# Minibinder design review: a DUF433 domain-containing protein

This site asks a binder to cover hydrophobic side chains, including methionine, valine and tryptophan, while accommodating the arginines and glutamates among them. Shielding nonpolar surface from water is generally favorable, but burying a charge without a partner is costly. The target is a DUF433 domain-containing protein from Chloroflexota, and the sequence may be just one domain of it.

Target sequence: MISMTAPATVVDIGSLLERTPGVVGGDLCLKGTRITIENVAMRYQTGITAEEMAAGNPDLSPALFHAGIAYYLANRALVDARIEKMVQWEERERKKFPNGVTSENAHLLELPDW

Starting 90-residue minibinder: MEQLEKLIRLDILFAKIELEEAAKKASKKELEKIFKSIFKNILSQNKAALKKLKKKEAKEIVKYIYDNLMKQLKKYGDYEEFDYDFDFDD

Predicted starting complex, target first:
């Protein structure tokens, strides 16, 4: 006789991070958000904790921010390099659009190639 | 401080892109609601860092964020300024 009990639901920690085509160029984000690993890493570098980040996002579990920090700490070289590319990209785009992003020039923006 | 400034500039840039994308599909009222949500989220995400600064410096940064995002929002319609209070008392 075979039991038909369903397995208990367990959150896979890896599932807290996801890449979604069309969301920030397919960059790795916290699940269900546009918050990138680079964003989390930069805040972490300034001394902000996962709980402090979550306080600004009351509808999001602190587990998401902890997962992002864990990914950063495990992949520092990769994430630091991507942050540097994003900063350089922003500086170049700011020079191209000295009056800021407008409806006329927003389509000219290119997100960093990963 | 230099790292915080870089983060804030990136927050503003991506917020402007998000507003531009939303403006293509959202009503005026919906876009204003999206703007307020984005602005509040940026402040909340940076709250701990802003509290480490002198109040004058924190107010200047919050105004900088607001001015950049409102300038962008006003490109999509005739939007009124709103009062914001960034004094982060709990």
């Amino acid at each position: 006789m075979i039991s038909m009990t369903a397995p208990a639901t367990v959150v896979d920690i890896g599932s807290l991070l996801e890449r979604t085509p069309g969301v920030v160029g397919g960059d790795l984000c916290l699940k269900g958000t546009r918050i990138t690993i680079e964003n989390v890493a930069m805040r972490y570098q300034t001394g902000i904790t996962a709980e402090e980040m979550a306080a600004g996002n009351p509808d999001l579990s602190p587990a998401l921010f902890h997962a992002g920090i864990a990914y950063y700490l495990a992949n520092r070289a990769l994430v630091d390099a991507r942050i540097e590319k994003m900063v350089q990209w922003e500086e170049r785009e700011r020079k191209k659009f000295p009056n800021g992003v407008t409806s006329e020039n927003a389509h000219l923006l290119e997100l960093p190639d990963w | 401080m230099e790292q915080l400034e870089k983060l804030i500039r990136l927050d503003i840039l991506f917020a402007k892109i998000e507003l531009e994308e939303a403006a293509k599909k959202a009503s005026k009222k919906e876009l204003e609601k999206i703007f307020k949500s984005i602005f509040k989220n940026i402040l909340s995400q940076n709250k701990a860092a802003l509290k480490k600064l002198k109040k004058k410096e924190a107010k200047e940064i919050v105004k900088y964020i607001y001015d950049n995002l409102m300038k962008q929002l006003k490109k999509y319609g005739d939007y009124e300024e709103f009062d914001y209070d960034f004094d982060f008392d709990d």

All structures here are modelled and all binding effects are predicted from them, not measured. Each design is compared with the baseline, the best design up to that point.

At the start, binder helix 1 lies along the target's helical surface, including M42, R43, M86 and W89. Helix 2 reaches target R43 and E52, and helix 3 meets the target loop carrying V101 and T102.

## Contacts across the three helices

K6R, in helix 1, ranks about the same as the starting design. The lysine rests against target V87. Arginine keeps the positive charge, but this design cannot be placed confidently, so its contacts are unknown.

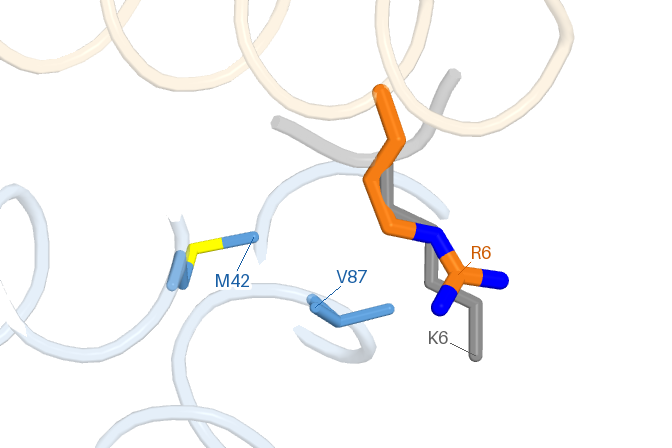
Binder K6R, with the old side chain in gray, the new one in orange, and target M42 and V87 in blue. These views use one predicted model apiece and draw its polar contacts as dashes; some don't hold up in repeat predictions, and the text doesn't count them.

Q72N, in helix 3, is predicted to be harmless but brings no gain. Glutamine touches target V101 and hydrogen-bonds to its backbone, whereas the shorter asparagine holds no steady contact. The pose shifts and binder E18 meets target R34, which may offset the loss.

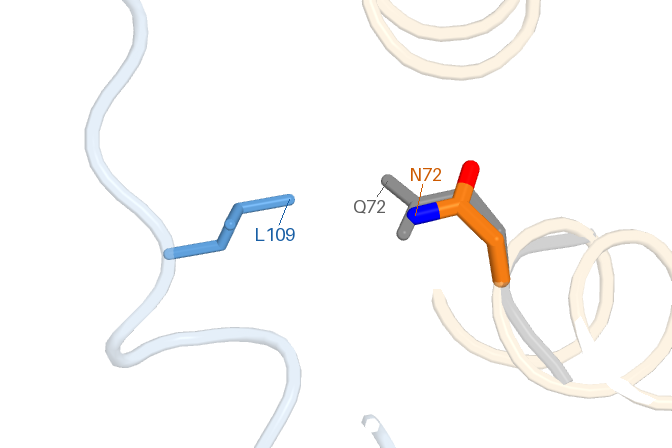
Q72N and target L109, with the old binder laid onto the new pose.

L13V leaves the ranking essentially unchanged. This helix 1 leucine lies against target W89 and E90. A smaller hydrophobic residue appears tolerable, though the pose is too uncertain to show how valine fits.

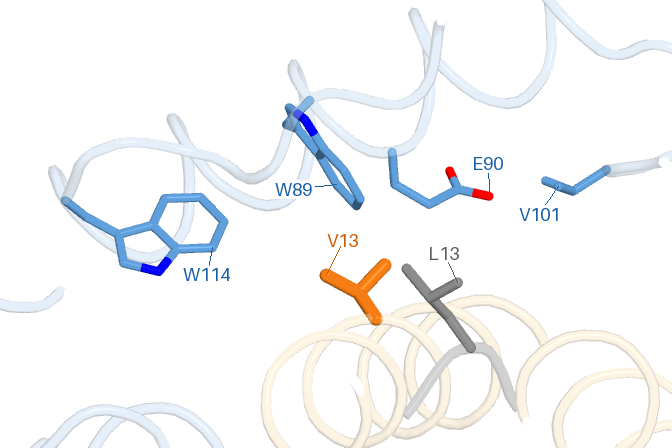
L13V with target W89, E90, V101 and W114.

S44K, in helix 2, performs on a par with the baseline in silico. Serine only grazes target G56, and the longer lysine makes fuller contact. Binder R9 also gains a salt bridge with target E91, yet these additions yield no clear advantage.

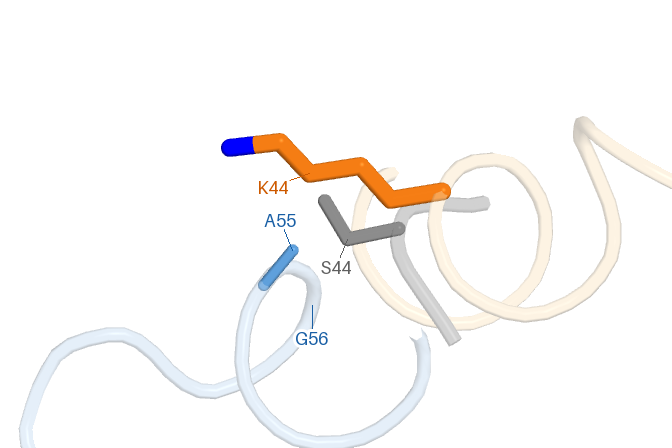
S44K beside target A55 and G56.

With S44Y, the design is about as likely to bind as before, by the model. A bulky aromatic ring replaces the serine near target G56, but no reliable pose shows what it touches.

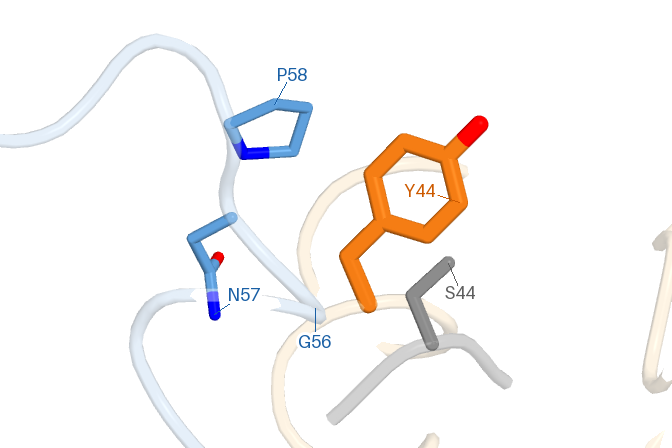
S44Y with target G56, N57 and P58.

I17L is expected to have little effect on affinity. The helix 1 isoleucine contacts target L109. The new pose is uncertain, though leucine's similar size and hydrophobicity may explain the tie. The starting design remains the baseline.

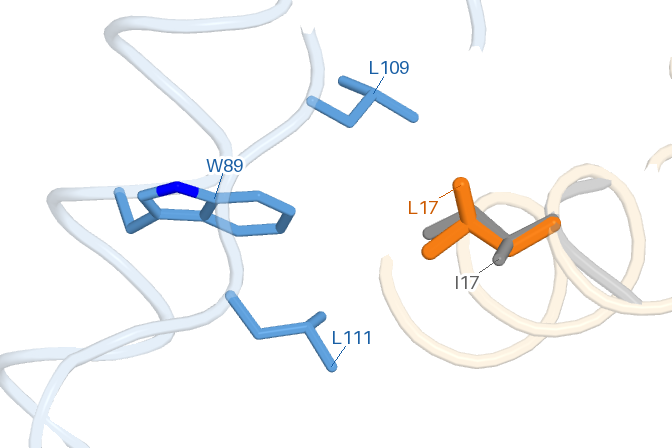
I17L laid onto the earlier design's pose, with target W89, L109 and L111.

## The target loop and the hydrophobic face

K75N, in helix 3, ranks better and becomes the baseline. Both side chains contact target T102, so the visible differences lie elsewhere. Binder K71 gains hydrogen bonds to target N99 and the backbone of target P98, and binder E20 meets target V101, while binder R9 loses its salt bridge with target E90. Removing the long, charged lysine may let helix 3 settle against the loop.

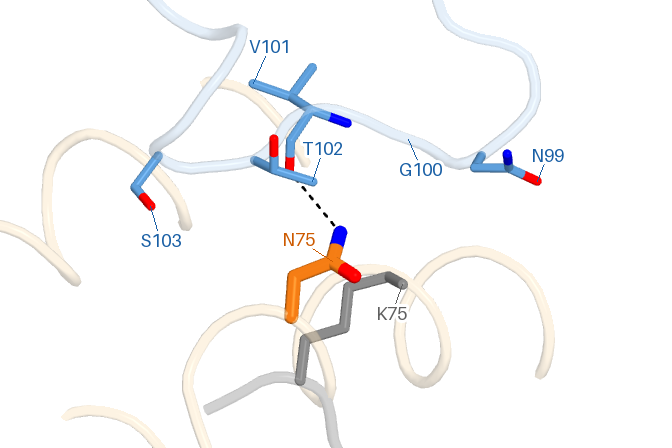
K75N beside the target loop from N99 to S103.

L7E is predicted to be harmful. In the baseline, this helix 1 leucine nestles against target N39, M42 and R43, while the glutamate design has no dependable pose. Despite the nearby arginine, a carboxylate is probably a poor substitute for nonpolar contact with methionine.

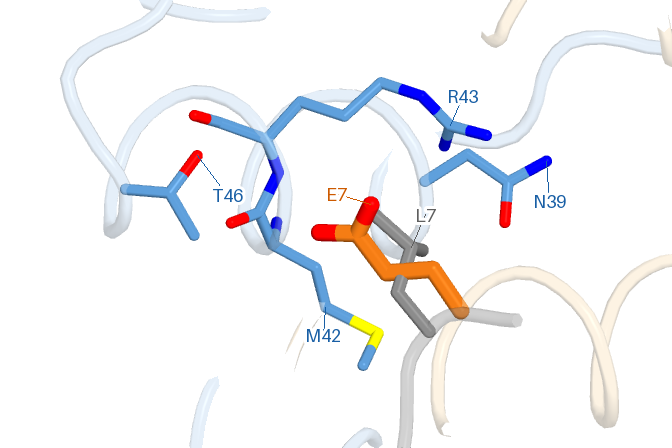
L7E with target N39, M42, R43 and T46.

L13N underperforms in silico. The leucine covers target W89, E90 and E93, and the model cannot settle where the mutant sits. Since valine is tolerated in the starting design, the likely problem is asparagine's polarity beside the tryptophan ring, perhaps compounded by its low helix propensity.

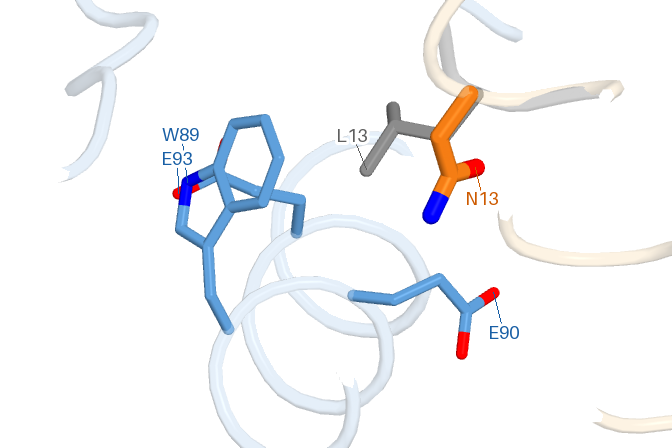
L13N laid onto the earlier design's pose, with target W89, E90 and E93.

Q72K makes the design less likely to bind, by the model. Glutamine's contact and hydrogen bond with target V101 disappear, and lysine merely brushes target A106. The pose shifts, separating binder F14, I17 and E20 from target W89, L109 and V101, respectively. Q72N loses the same hydrogen bond without penalty, so the added charge or these wider losses are the likelier cause.

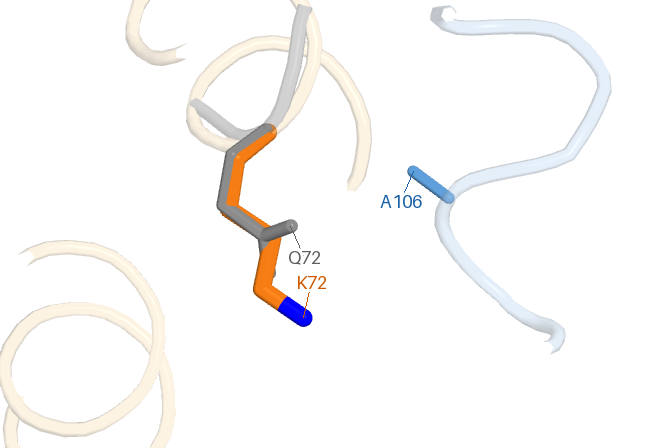
Q72K and target A106, with the old binder laid onto the new pose.

## Helix 1 around target N39, M42 and R43

D11S is expected to reduce affinity. Aspartate forms a salt bridge with target R43 and a hydrogen bond to target N39, whereas the small, neutral serine hardly reaches N39. Binder L10 gains contact with target V87, but binder I17 and A48 lose target L109 and E52, respectively. The missing charge pair plausibly drives the decline.

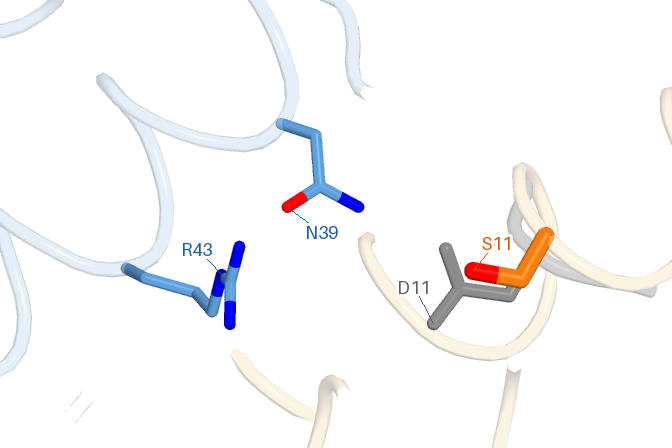
D11S with target N39 and R43.

D11E ranks far better, making K75N + D11E the baseline. Glutamate keeps both of aspartate's interactions, with target N39 and R43, on a side chain one carbon longer. Elsewhere, binder E20 meets target T102, binder A49 meets target I48, and binder K52 hydrogen-bonds to the backbone of target G47. The extra reach may preserve the salt bridge while allowing helix 2 to seat differently, although binder S44 loses its packing against target G56.

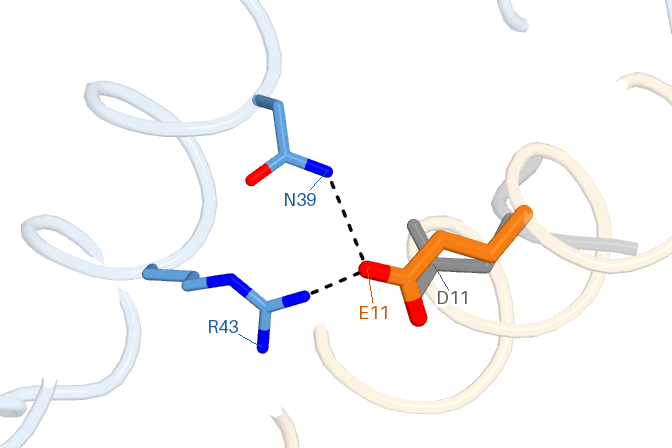
D11E with target N39 and R43.

L7R is predicted to be very harmful. Leucine's contacts with target M42 and R43 give way to an unresolved pose. Repulsion from R43 could contribute, but both charges fare poorly here, suggesting that the position needs a hydrophobic side chain.

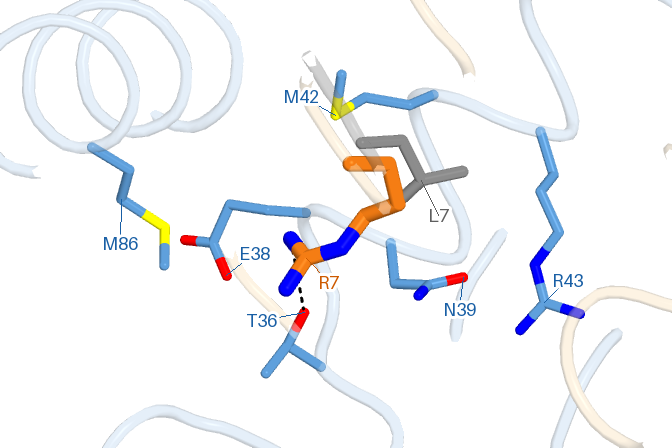
L7R with target residues including N39, M42, R43 and M86.

L10F underperforms by a wide margin in silico. Phenylalanine retains leucine's contacts with target M42, M86 and E90 and adds target V87. However, binder E20 loses contact with target A106, and binder Q72 no longer rests against target V101. The larger ring may fit locally at the expense of the fit along the loop.

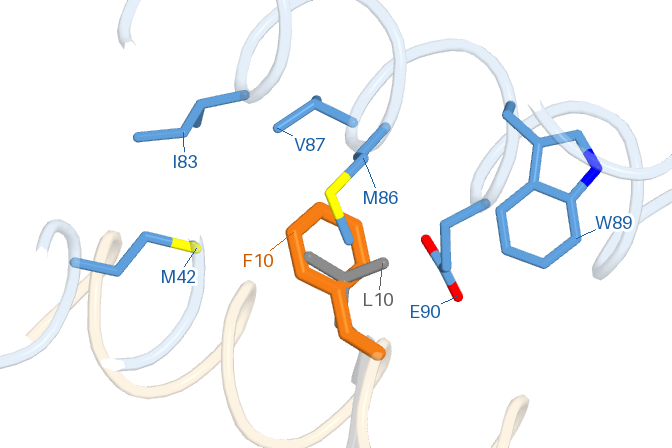
L10F among target M42, I83, M86, V87, W89 and E90.

## Helices 2 and 3 against the target backbone

N75G is predicted to be neutral, and asparagine stays. In the baseline, it touches target T102 and hydrogen-bonds to the backbone of target N99. Glycine instead bonds through its own backbone to target S103. Binder L13, K71 and Q72 gain loop contacts as binder E20 loses others. The tie suggests that K75N owes more to removing lysine than to adding asparagine.

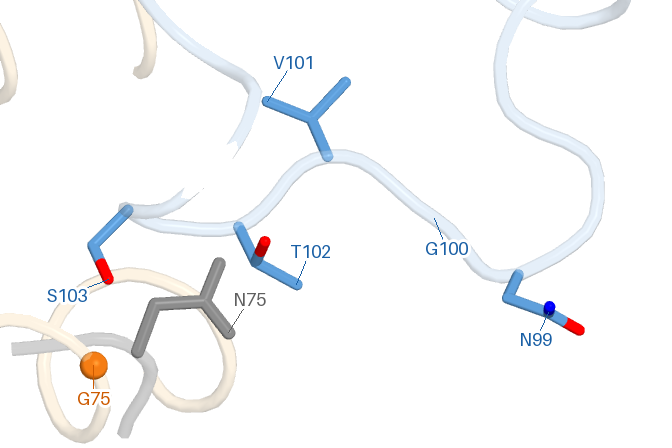
N75G beside the target loop from N99 to S103.

S44K, now added to K75N + D11E, outperforms the baseline in silico and is kept. Serine's hydrogen bond to the backbone of target G56 gives way to lysine lying against that residue, and binder Q45 bonds to the G56 backbone instead. Binder Q3 and E11 lose hydrogen bonds to target Q45 and N39, respectively, and binder F14 leaves target V24. These mixed changes do not clearly explain the gain. Because the same mutation is neutral in the starting design, its value appears to depend on the rest of the interface.

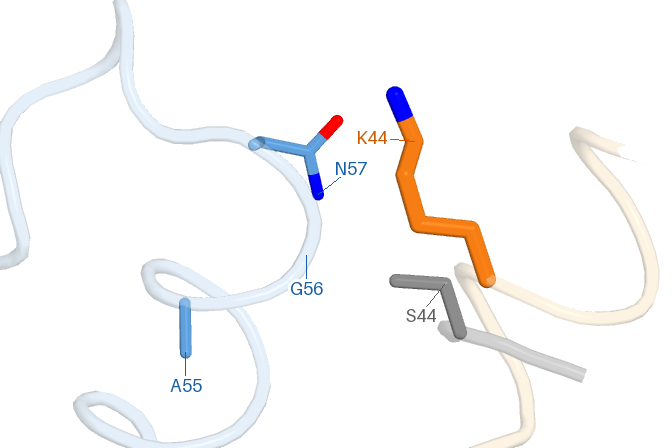
S44K with target A55, G56 and N57.

## The interface as a whole

The best design is D11E + S44K + K75N, which ranks far better than the start and has a confidently predicted interface.

Its sequence: MEQLEKLIRLEILFAKIELEEAAKKASKKELEKIFKSIFKNILKQNKAALKKLKKKEAKEIVKYIYDNLMKQLKNYGDYEEFDYDFDFDD

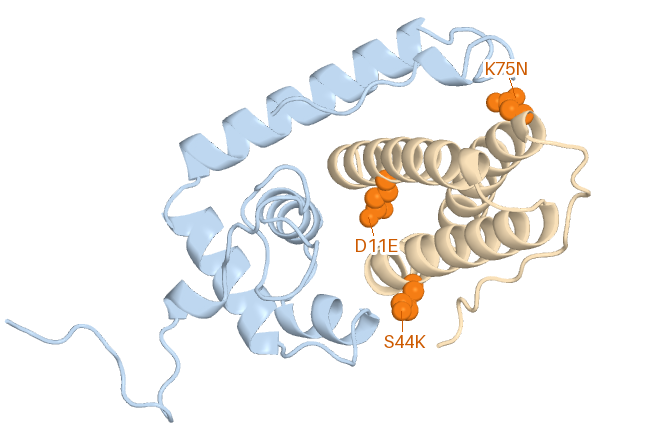
The final complex, with the target in pale blue, the binder in pale orange and the side chains that differ from the start as orange spheres.

The predictions favor a hydrophobic stripe on binder helix 1, where L7, L10, L13, F14 and I17 together cover target M42, M86 and W89. Leucine is preferred among the residues tried at positions 7 and 10, while positions 13 and 17 appear to tolerate conservative aliphatic changes. Beside this stripe, binder position 11 favors an acid paired with target R43, with glutamate well ahead of aspartate.

On helix 2, binder Q45, N46 and K52 supply polar contacts, though none is tested by mutation, and lysine at position 44 is favored once E11 and N75 are present. Along the target loop, the model accepts a neutral amide at binder position 72 and a small, uncharged residue at 75. It disfavors either charge at binder position 7, a bulky ring at 10, loss of the acid at 11, a polar amide at 13, and lysine at 72 or 75.